Reshaping a nanobody against a Hyphomicrobiales response regulator

The nanobody covered a patch of a response regulator from Hyphomicrobiales, where the faces of two helices flank a short strand and a proline-bearing loop. The surface mixed aromatic rings, small nonpolar side chains and acidic groups.

Target sequence: MQASILIVEDEWLIAEDYASTLTQAGYYVVGPCPSVDAALAALDQESIDAAVLDIQLHDETSFPVAKRLQSLGIPFAFLSGQGREHLPSELATCSLLPKPVARAALLTVASQLSSDATLQKKRR

Starting nanobody: QVQLVESGGGLVQAGGSLRLSCAASGSISGFYGWGWYRQAPGKQRELVAAIGDDGGTEYADSVKGRFTISRDNAKNTVYLQMNSLKPGDTAVYYCNLKAMVRYRLVDYWGQGTQVTVSS

Modelled complex:
């Protein structure tokens, strides 16, 4: 069974790199979604096991997507060029991977998130 | 069915200018954006410029300040204005259109147009 990973990212080159990296590693990629609205729609209509979120999108942050993922029990990580001090208090302990994100680091995070998703399903 | 047709390539002296065009046939559902890529002999294809549905642009560092991407949505056409051309800009230039289909990116590619910059 192929793990399904949502990517939320609005920069063309970065989105292409992340999607290609995860697809080549055998993940089913949802997105990349360039906006909160697109990502929330995908969460409503697609089966998603884990997510990686760029914090800063063009005109908005991905925080509403993160809050929805928390409510759904879907593990995720932020990708950010800024530190944790810019996270809202309810998201302050979320996983955060500093940019620039190497392909190996992205794959490590995806593997960890996929493992967490599998364990959460078994405990239920 | 979407087909992309590039035009505007050719031979130009260093310091000169060219304008590339790419027109799409048909309507695009889920339009994400336009990109221009280039590939020189023996090198990997690289992004040159992109313009998204919201009008936001992205440029490779090697072309910033010299190249400008623009679009005409009424004509389903994207442009690349290339000024101050250098021999290192010599490549086949490809038009790319991305659409979001069922929450996945789908790529459409043109056949490519040669740009040659002589010293």
């Amino acid at each position: 069974m192929q793990a399904s990973i949502l990517i939320v990212e609005d920069e063309w080159l970065i989105a292409e790199d992340y999607a290609s990296t995860l697809t080549q590693a055998g993940y089913y990629v949802v997105g990349p979604c360039p906006s909160v609205d697109a990502a929330l729609a995908a969460l409503d209509q697609e089966s998603i096991d884990a997510a990686v979120l760029d914090i800063q999108l063009h005109d908005e942050t991905s925080f509403p997507v993160a809050k929805r993922l928390q409510s759904l029990g879907i593990p995720f990580a932020f990708l950010s060029g800024q530190g944790r001090e810019h996270l809202p208090s309810e998201l302050a302990t979320c996983s955060l991977l500093p940019k620039p994100v190497a392909r190996a680091a992205l794959l490590t995070v995806a593997s960890q998130l996929s493992s967490d998703a599998t364990l959460q399903k078994k405990r239920r | 069915q979407v087909q992309l047709v590039e035009s505007g390539g050719g031979l130009v002296q260093a310091g000169g200018s060219l304008r590339l065009s790419c027109a799409a046939s048909g309507s695009i559902s889920g339009f994400y954006g336009w990109g221009w890529y280039r590939q020189a002999p023996g090198k990997q294809r690289e992004l040159v410029a992109a313009i998204g549905d919201d009008g936001g642009t992205e440029y490779a560092d090697s072309v910033k300040g010299r190249f400008t991407i623009s679009r005409d949505n009424a004509k389903n056409t994207v442009y690349l204005q290339m000024n101050s051309l250098k021999p290192g800009d010599t490549a086949v230039y490809y038009c790319n259109l991305k659409a979001m289909v069922r929450y996945r990116l789908v790529d459409y590619w043109g056949q490519g147009t040669q740009v040659t910059v002589s010293s």

Numbering runs sequentially along each chain, without an antibody scheme. At the start, target Trp12 lay among binder Tyr32, Tyr37, Leu47, Ala50 and Lys98, while the binder's CDR3 loop reached across target Tyr28, Gly31 and Pro32 to the helix carrying Ala41, Ala42 and Gln45.

Every structure, and every gain, loss or tie described here, was computed rather than measured. Each candidate carried one or more replacements in the binder and was compared with the baseline, the best design up to that point.

1. Arg104→Tyr was expected to weaken binding greatly. In CDR3, the arginine had packed against target Tyr28. A tyrosine could in principle stack on that ring, but this candidate had no reliable pose, suggesting that a ring was no substitute for a flexible, charged chain.

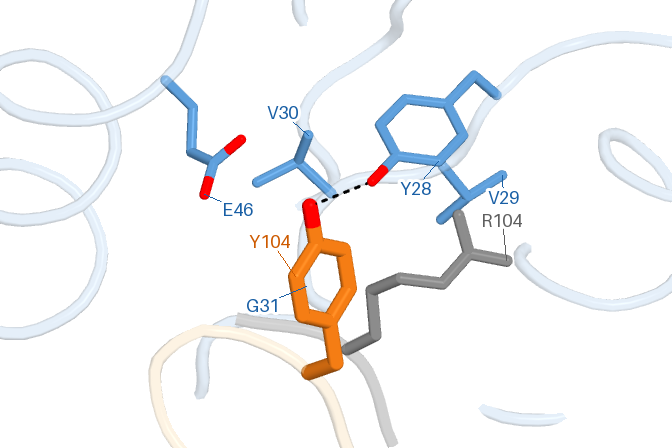
Arg104→Tyr near target Tyr28, Val29 and Gly31, with the old side chain in gray, the new one in orange and target residues in blue. In every panel, a dashed line is a polar contact in that particular model; some don't hold up in repeat predictions, and the text doesn't count them.

2. The predicted verdict on Arg104→Trp was sharply reduced binding. Tryptophan offered target Tyr28 a broader ring, yet the nanobody again could not be placed with confidence. More aromatic surface apparently did not make up for the arginine.

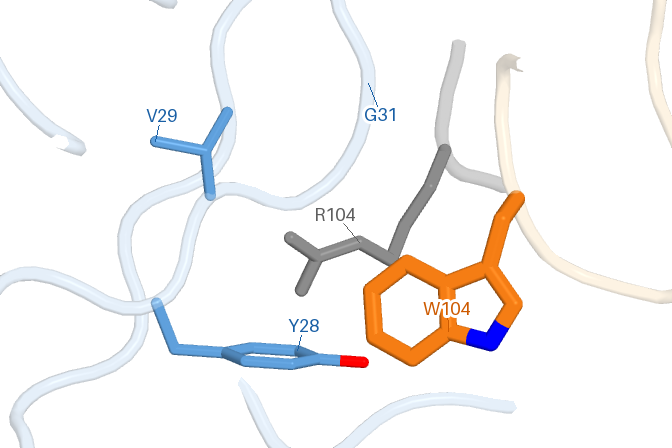
Arg104→Trp, overlaid on the baseline pose, near target Tyr28, Val29 and Gly31.

3. Next came Glu58→Trp, Asn96→Met and Leu105→Gln, together predicted to hurt binding badly. Glu58 in CDR2 had hydrogen-bonded to the backbone of target Trp12 and Leu13. In CDR3, Asn96 had only grazed Trp12, and Leu105 had rested on target Pro32. No dependable pose emerged. Losing either the hydrogen bonding or the nonpolar contact could have mattered, but the effects were inseparable.

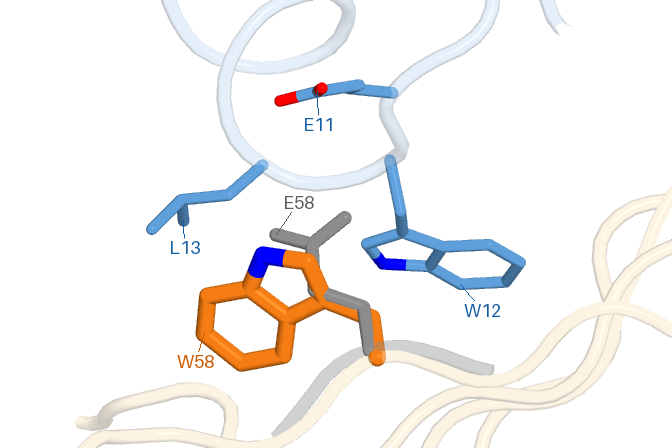
Glu58→Trp, overlaid on the baseline pose, near target Glu11, Trp12 and Leu13.

4. Grafting Arg104→Asp onto the baseline greatly loosened its modelled grip and left the pose uncertain. Aspartate reversed the charge beside an acidic target and was probably too short to cover target Tyr28. What it shared with the two aromatics was the loss of arginine's flexible reach and positive charge.

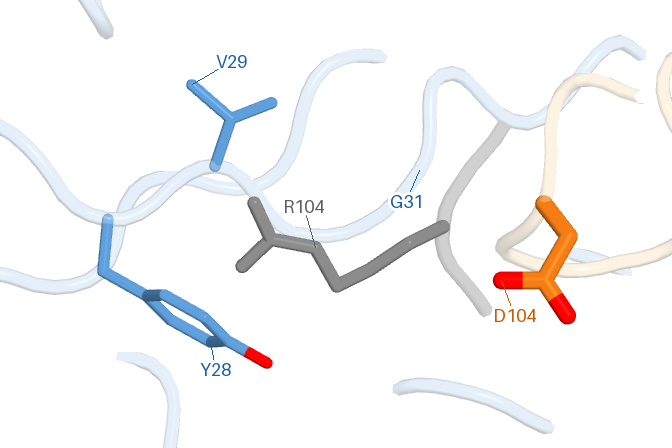
Arg104→Asp near target Tyr28, Val29 and Gly31.

5. Ala50→Phe, Glu58→Ile and Arg104→Leu were jointly expected to weaken binding severely. Ala50 in CDR2 had packed on target Trp12, where a phenylalanine might crowd the ring. Isoleucine could not reproduce Glu58's hydrogen bonding, and leucine removed the charge beside target Tyr28. With no trustworthy pose, the blame could not be apportioned.

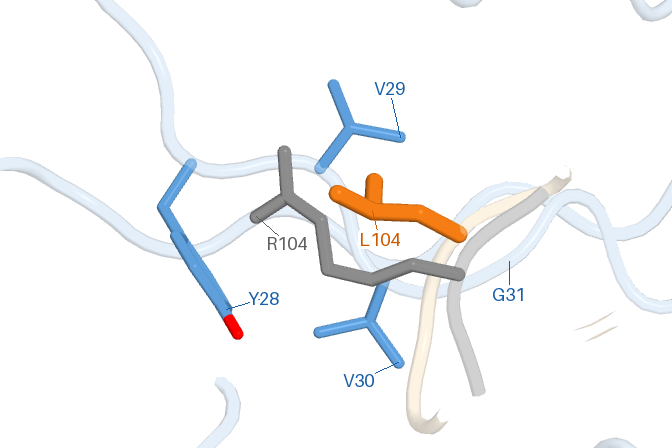
Arg104→Leu, overlaid on the baseline pose, near target Tyr28, Val29, Val30 and Gly31.

6. For Tyr103→Phe, the computed verdict was improved binding. This CDR3 residue kept its backbone hydrogen bond to target Gly31 and its packing on Ala41, Ala42, Gln45 and Glu46, while binder Arg104 gained a hydrogen bond to target Tyr28. Dropping the hydroxyl may have suited the alanine-lined surface, since burying a polar group without a partner is costly. This candidate became the baseline.

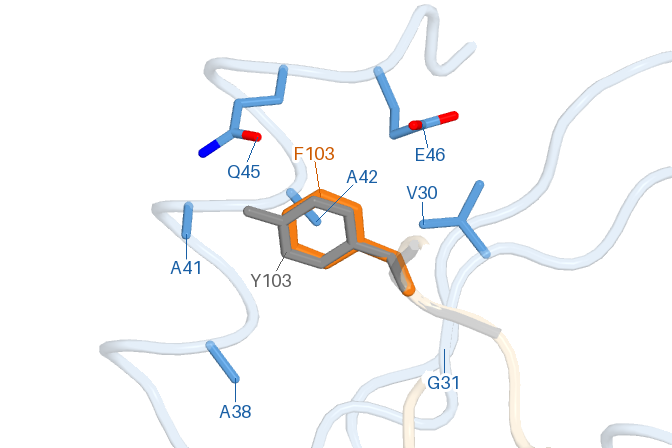
Tyr103→Phe near target Gly31, Ala41, Ala42, Gln45 and Glu46.

7. Consider Asn96→Tyr, Phe103→His and Arg104→Tyr, which in combination hurt predicted binding greatly. They added bulk at the edge of target Trp12, made the ring facing target Ala41 and Ala42 more polar, and removed the arginine bonded to target Tyr28. The pose was unresolved. Arg104→Tyr had already fared badly alone, so little could be concluded about the others.

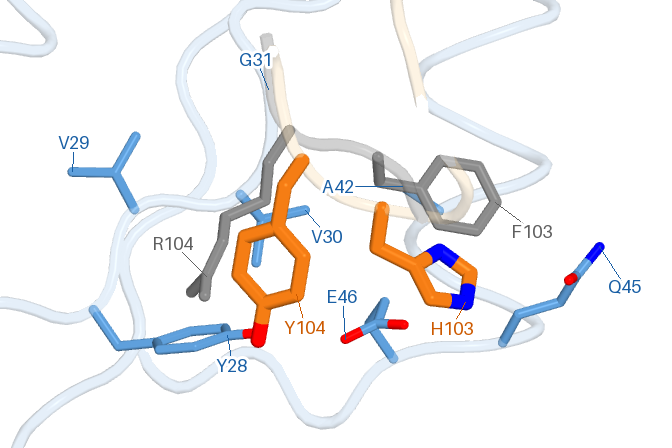
Phe103→His and Arg104→Tyr, overlaid on the baseline pose, near target Tyr28, Gly31, Ala42 and Gln45.

8. Introducing Phe103→Ile loosened the modelled grip, and no convincing pose was found. Isoleucine was still nonpolar, but its shorter, branched shape probably could not span target Ala41, Ala42, Gln45 and Glu46 as a flat ring had.

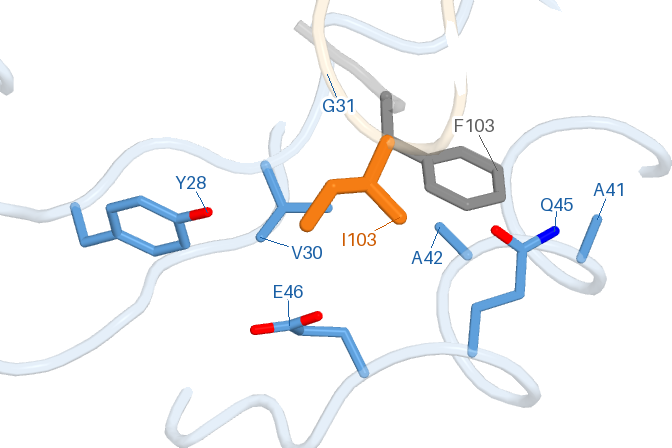
Phe103→Ile near target Gly31, Ala41, Ala42, Gln45 and Glu46.

9. Trp34→Tyr, Glu58→Met and Phe103→Leu were expected to weaken binding greatly as a set. Trp34 in CDR1 had scarcely met target Trp12. Methionine at 58 removed a negative charge near target Glu11, but also the hydrogen bonding to the backbone of Trp12 and Leu13. Leucine took away the ring at 103. The candidate lacked a credible pose, and no single cause could be assigned.

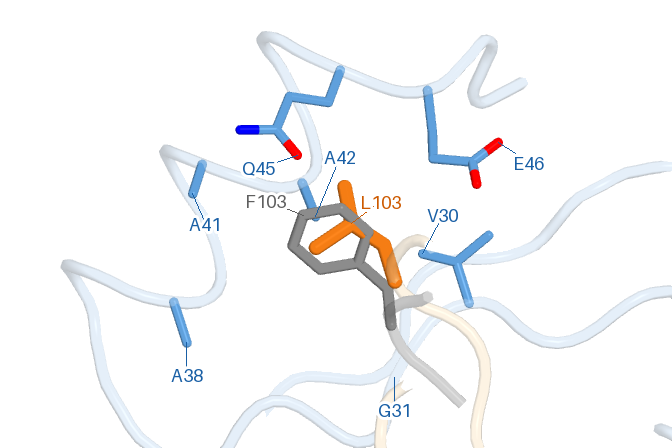
Phe103→Leu near target Gly31, Ala41, Ala42, Gln45 and Glu46.

10. The predicted verdict on Tyr32→Val was much weaker binding. This CDR1 tyrosine had packed on target Trp12 and Pro34, both good partners for an aromatic ring. The valine candidate had no settled pose, perhaps because nothing else in it supplied that coverage.

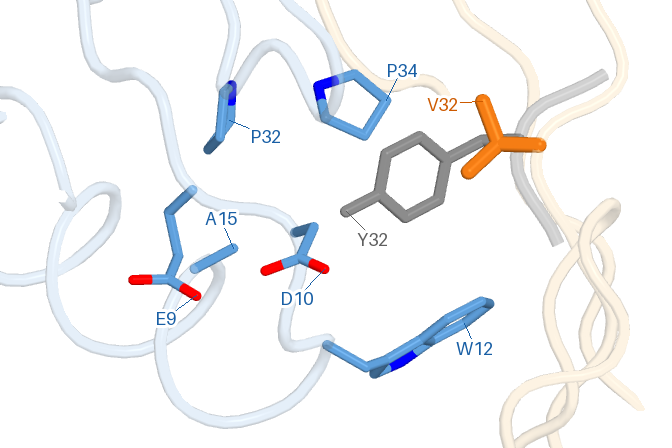
Tyr32→Val near target Asp10, Trp12, Pro32 and Pro34.

11. Turning to Gly33→Thr, the prediction was a large loss of binding. This CDR1 glycine had made only glancing contact with target Trp12, and the candidate's placement was uncertain, so contacts explained little. A branched side chain may have crowded the site or restricted a backbone shape that glycine allowed.

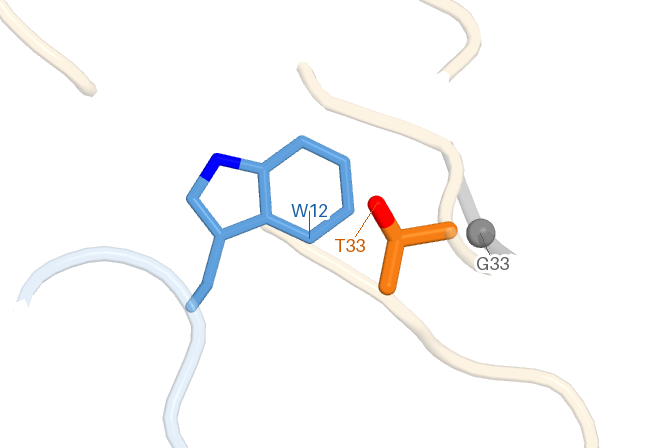
Gly33→Thr, overlaid on the baseline pose, near target Trp12.

12. Grafting Trp34→Tyr alone onto the baseline improved its modelled grip. Both the old and new rings merely brushed target Trp12, so direct contacts did not explain the gain. The result suggested that the loss in candidate 9 came from the accompanying replacements or from the combination. Tyr34 joined Phe103 in the baseline.

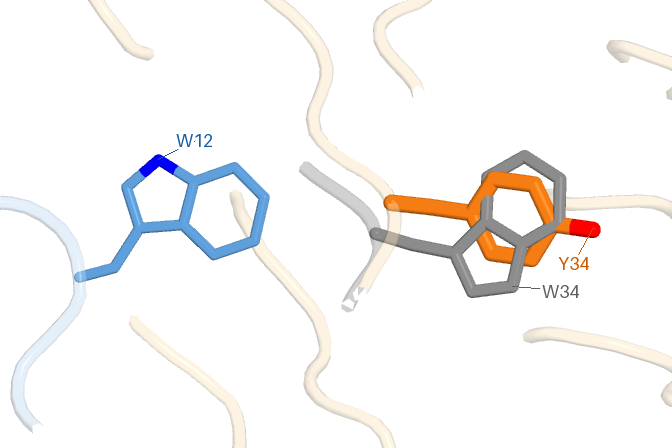
Trp34→Tyr near target Trp12.

13. Lys98→Asp, Phe103→Ile and Arg104→Lys were together expected to weaken binding greatly. Lys98 in CDR3 had packed on target Trp12 and formed a salt bridge with Glu16, which an aspartate would tend to repel. Isoleucine at 103 had already been unfavorable alone, while lysine at 104 kept the charge beside target Tyr28 but changed its shape. No firm pose resulted, and the individual costs remained unknown.

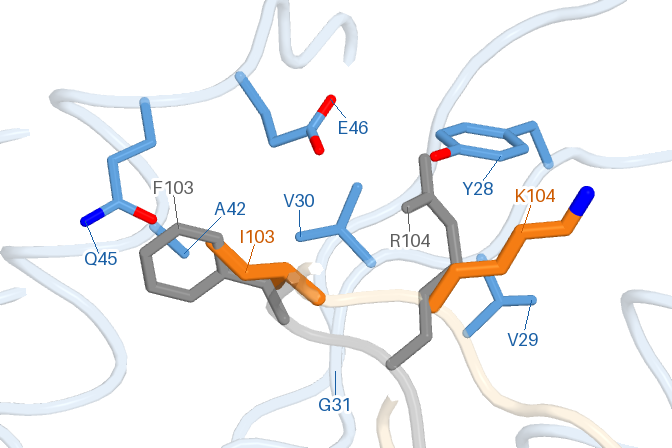
Phe103→Ile and Arg104→Lys near target Tyr28, Gly31, Ala42 and Gln45.

14. The computed verdict on Phe31→Tyr, Tyr32→Asp and Met100→Ile was improved binding, and the pose shifted. In CDR1, Phe31 had made no steady contact, whereas Tyr31 hydrogen-bonded to the backbone of target Glu9 and packed on Asp10, Trp12, Pro32 and Pro34. Binder Asp32 barely reached Trp12. In CDR3, Met100 had lain on target Gly31, while Ile100 packed on Trp12 and Pro32. Binder Leu105 also gained contact with Trp12. In the framework, Tyr37 lost its hydrogen bonds to target Trp12 and Glu16, and Leu47 left Trp12. Tyr31 appeared to inherit the job of binder Tyr32, which could explain why losing that ring was tolerated here but not in candidate 10. No replacement could be credited alone, and all three entered the baseline.

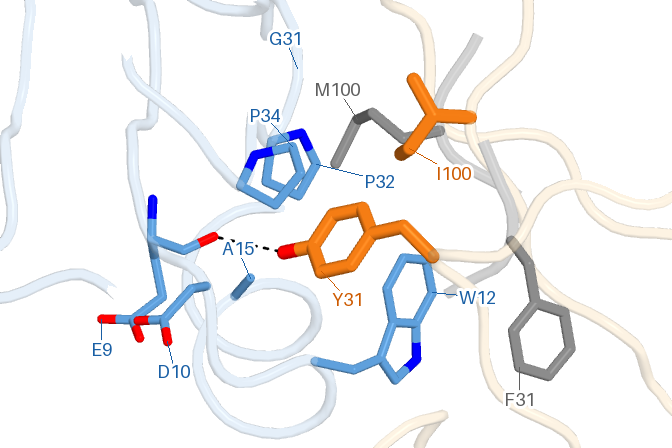
Phe31→Tyr and Met100→Ile, with the earlier binder overlaid on the candidate's pose, near target Glu9, Asp10, Trp12, Pro32 and Pro34.

15. As for Ala99→Glu, it left predicted binding about the same. This CDR3 position only skimmed target Trp12 with either side chain, so the added charge apparently found little to attract or repel. The baseline kept its alanine.

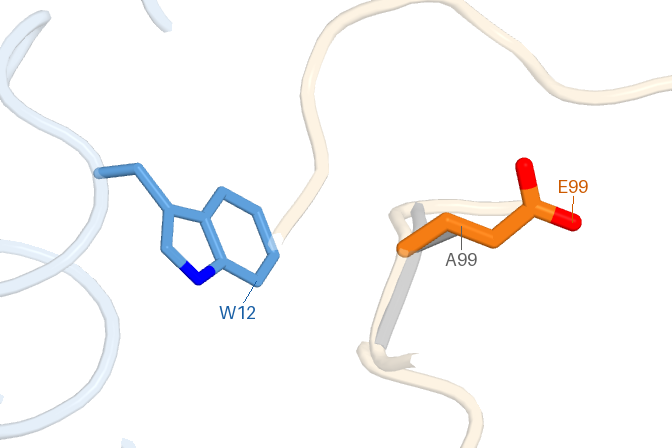
Ala99→Glu near target Trp12.

The best design overall was candidate 14, carrying Phe31→Tyr, Tyr32→Asp, Trp34→Tyr, Met100→Ile and Tyr103→Phe. It was predicted to bind far better than the starting nanobody, with a confidently modelled interface.

Final nanobody: QVQLVESGGGLVQAGGSLRLSCAASGSISGYDGYGWYRQAPGKQRELVAAIGDDGGTEYADSVKGRFTISRDNAKNTVYLQMNSLKPGDTAVYYCNLKAIVRFRLVDYWGQGTQVTVSS

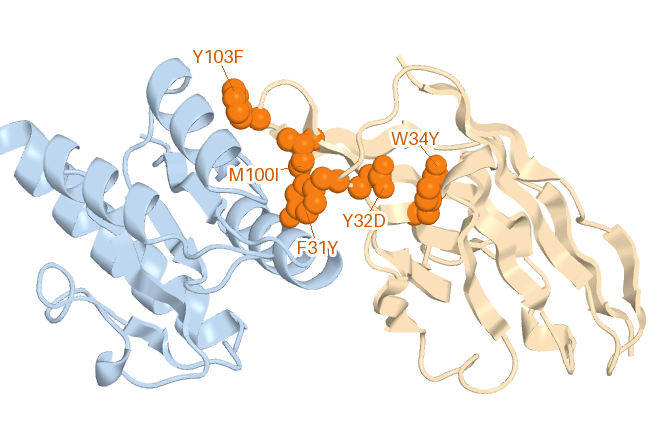
The whole final complex, with the target in pale blue, the binder in pale orange and the side chains that differ from the start as orange spheres.

The predictions favored a binder that surrounded target Trp12 with ring and hydrocarbon surfaces, supplied in the end by Tyr31, Lys98, Ile100 and Leu105. Binder Tyr31 also covered target Pro32 and Pro34 and hydrogen-bonded to the Glu9 backbone, while Lys98 held a long, positive side chain against target Glu16. At binder position 103 they favored a nonpolar aromatic ring over target Ala41, Ala42, Gln45 and Glu46, with its backbone bonded to Gly31. At 104 they favored arginine, which finally packed on target Tyr28 and hydrogen-bonded to the Val29 backbone. Away from the main contacts, tyrosine was preferred to tryptophan at binder position 34.

The predictions argued against aromatic or acidic replacements at binder position 104, isoleucine at 103, threonine at 33, and removing the CDR1 ring over target Trp12 and Pro34 without supplying another. Replacements at binder positions 50, 58, 96, 98 and 105 appeared only in unfavorable combinations, so they call for caution rather than firm rules.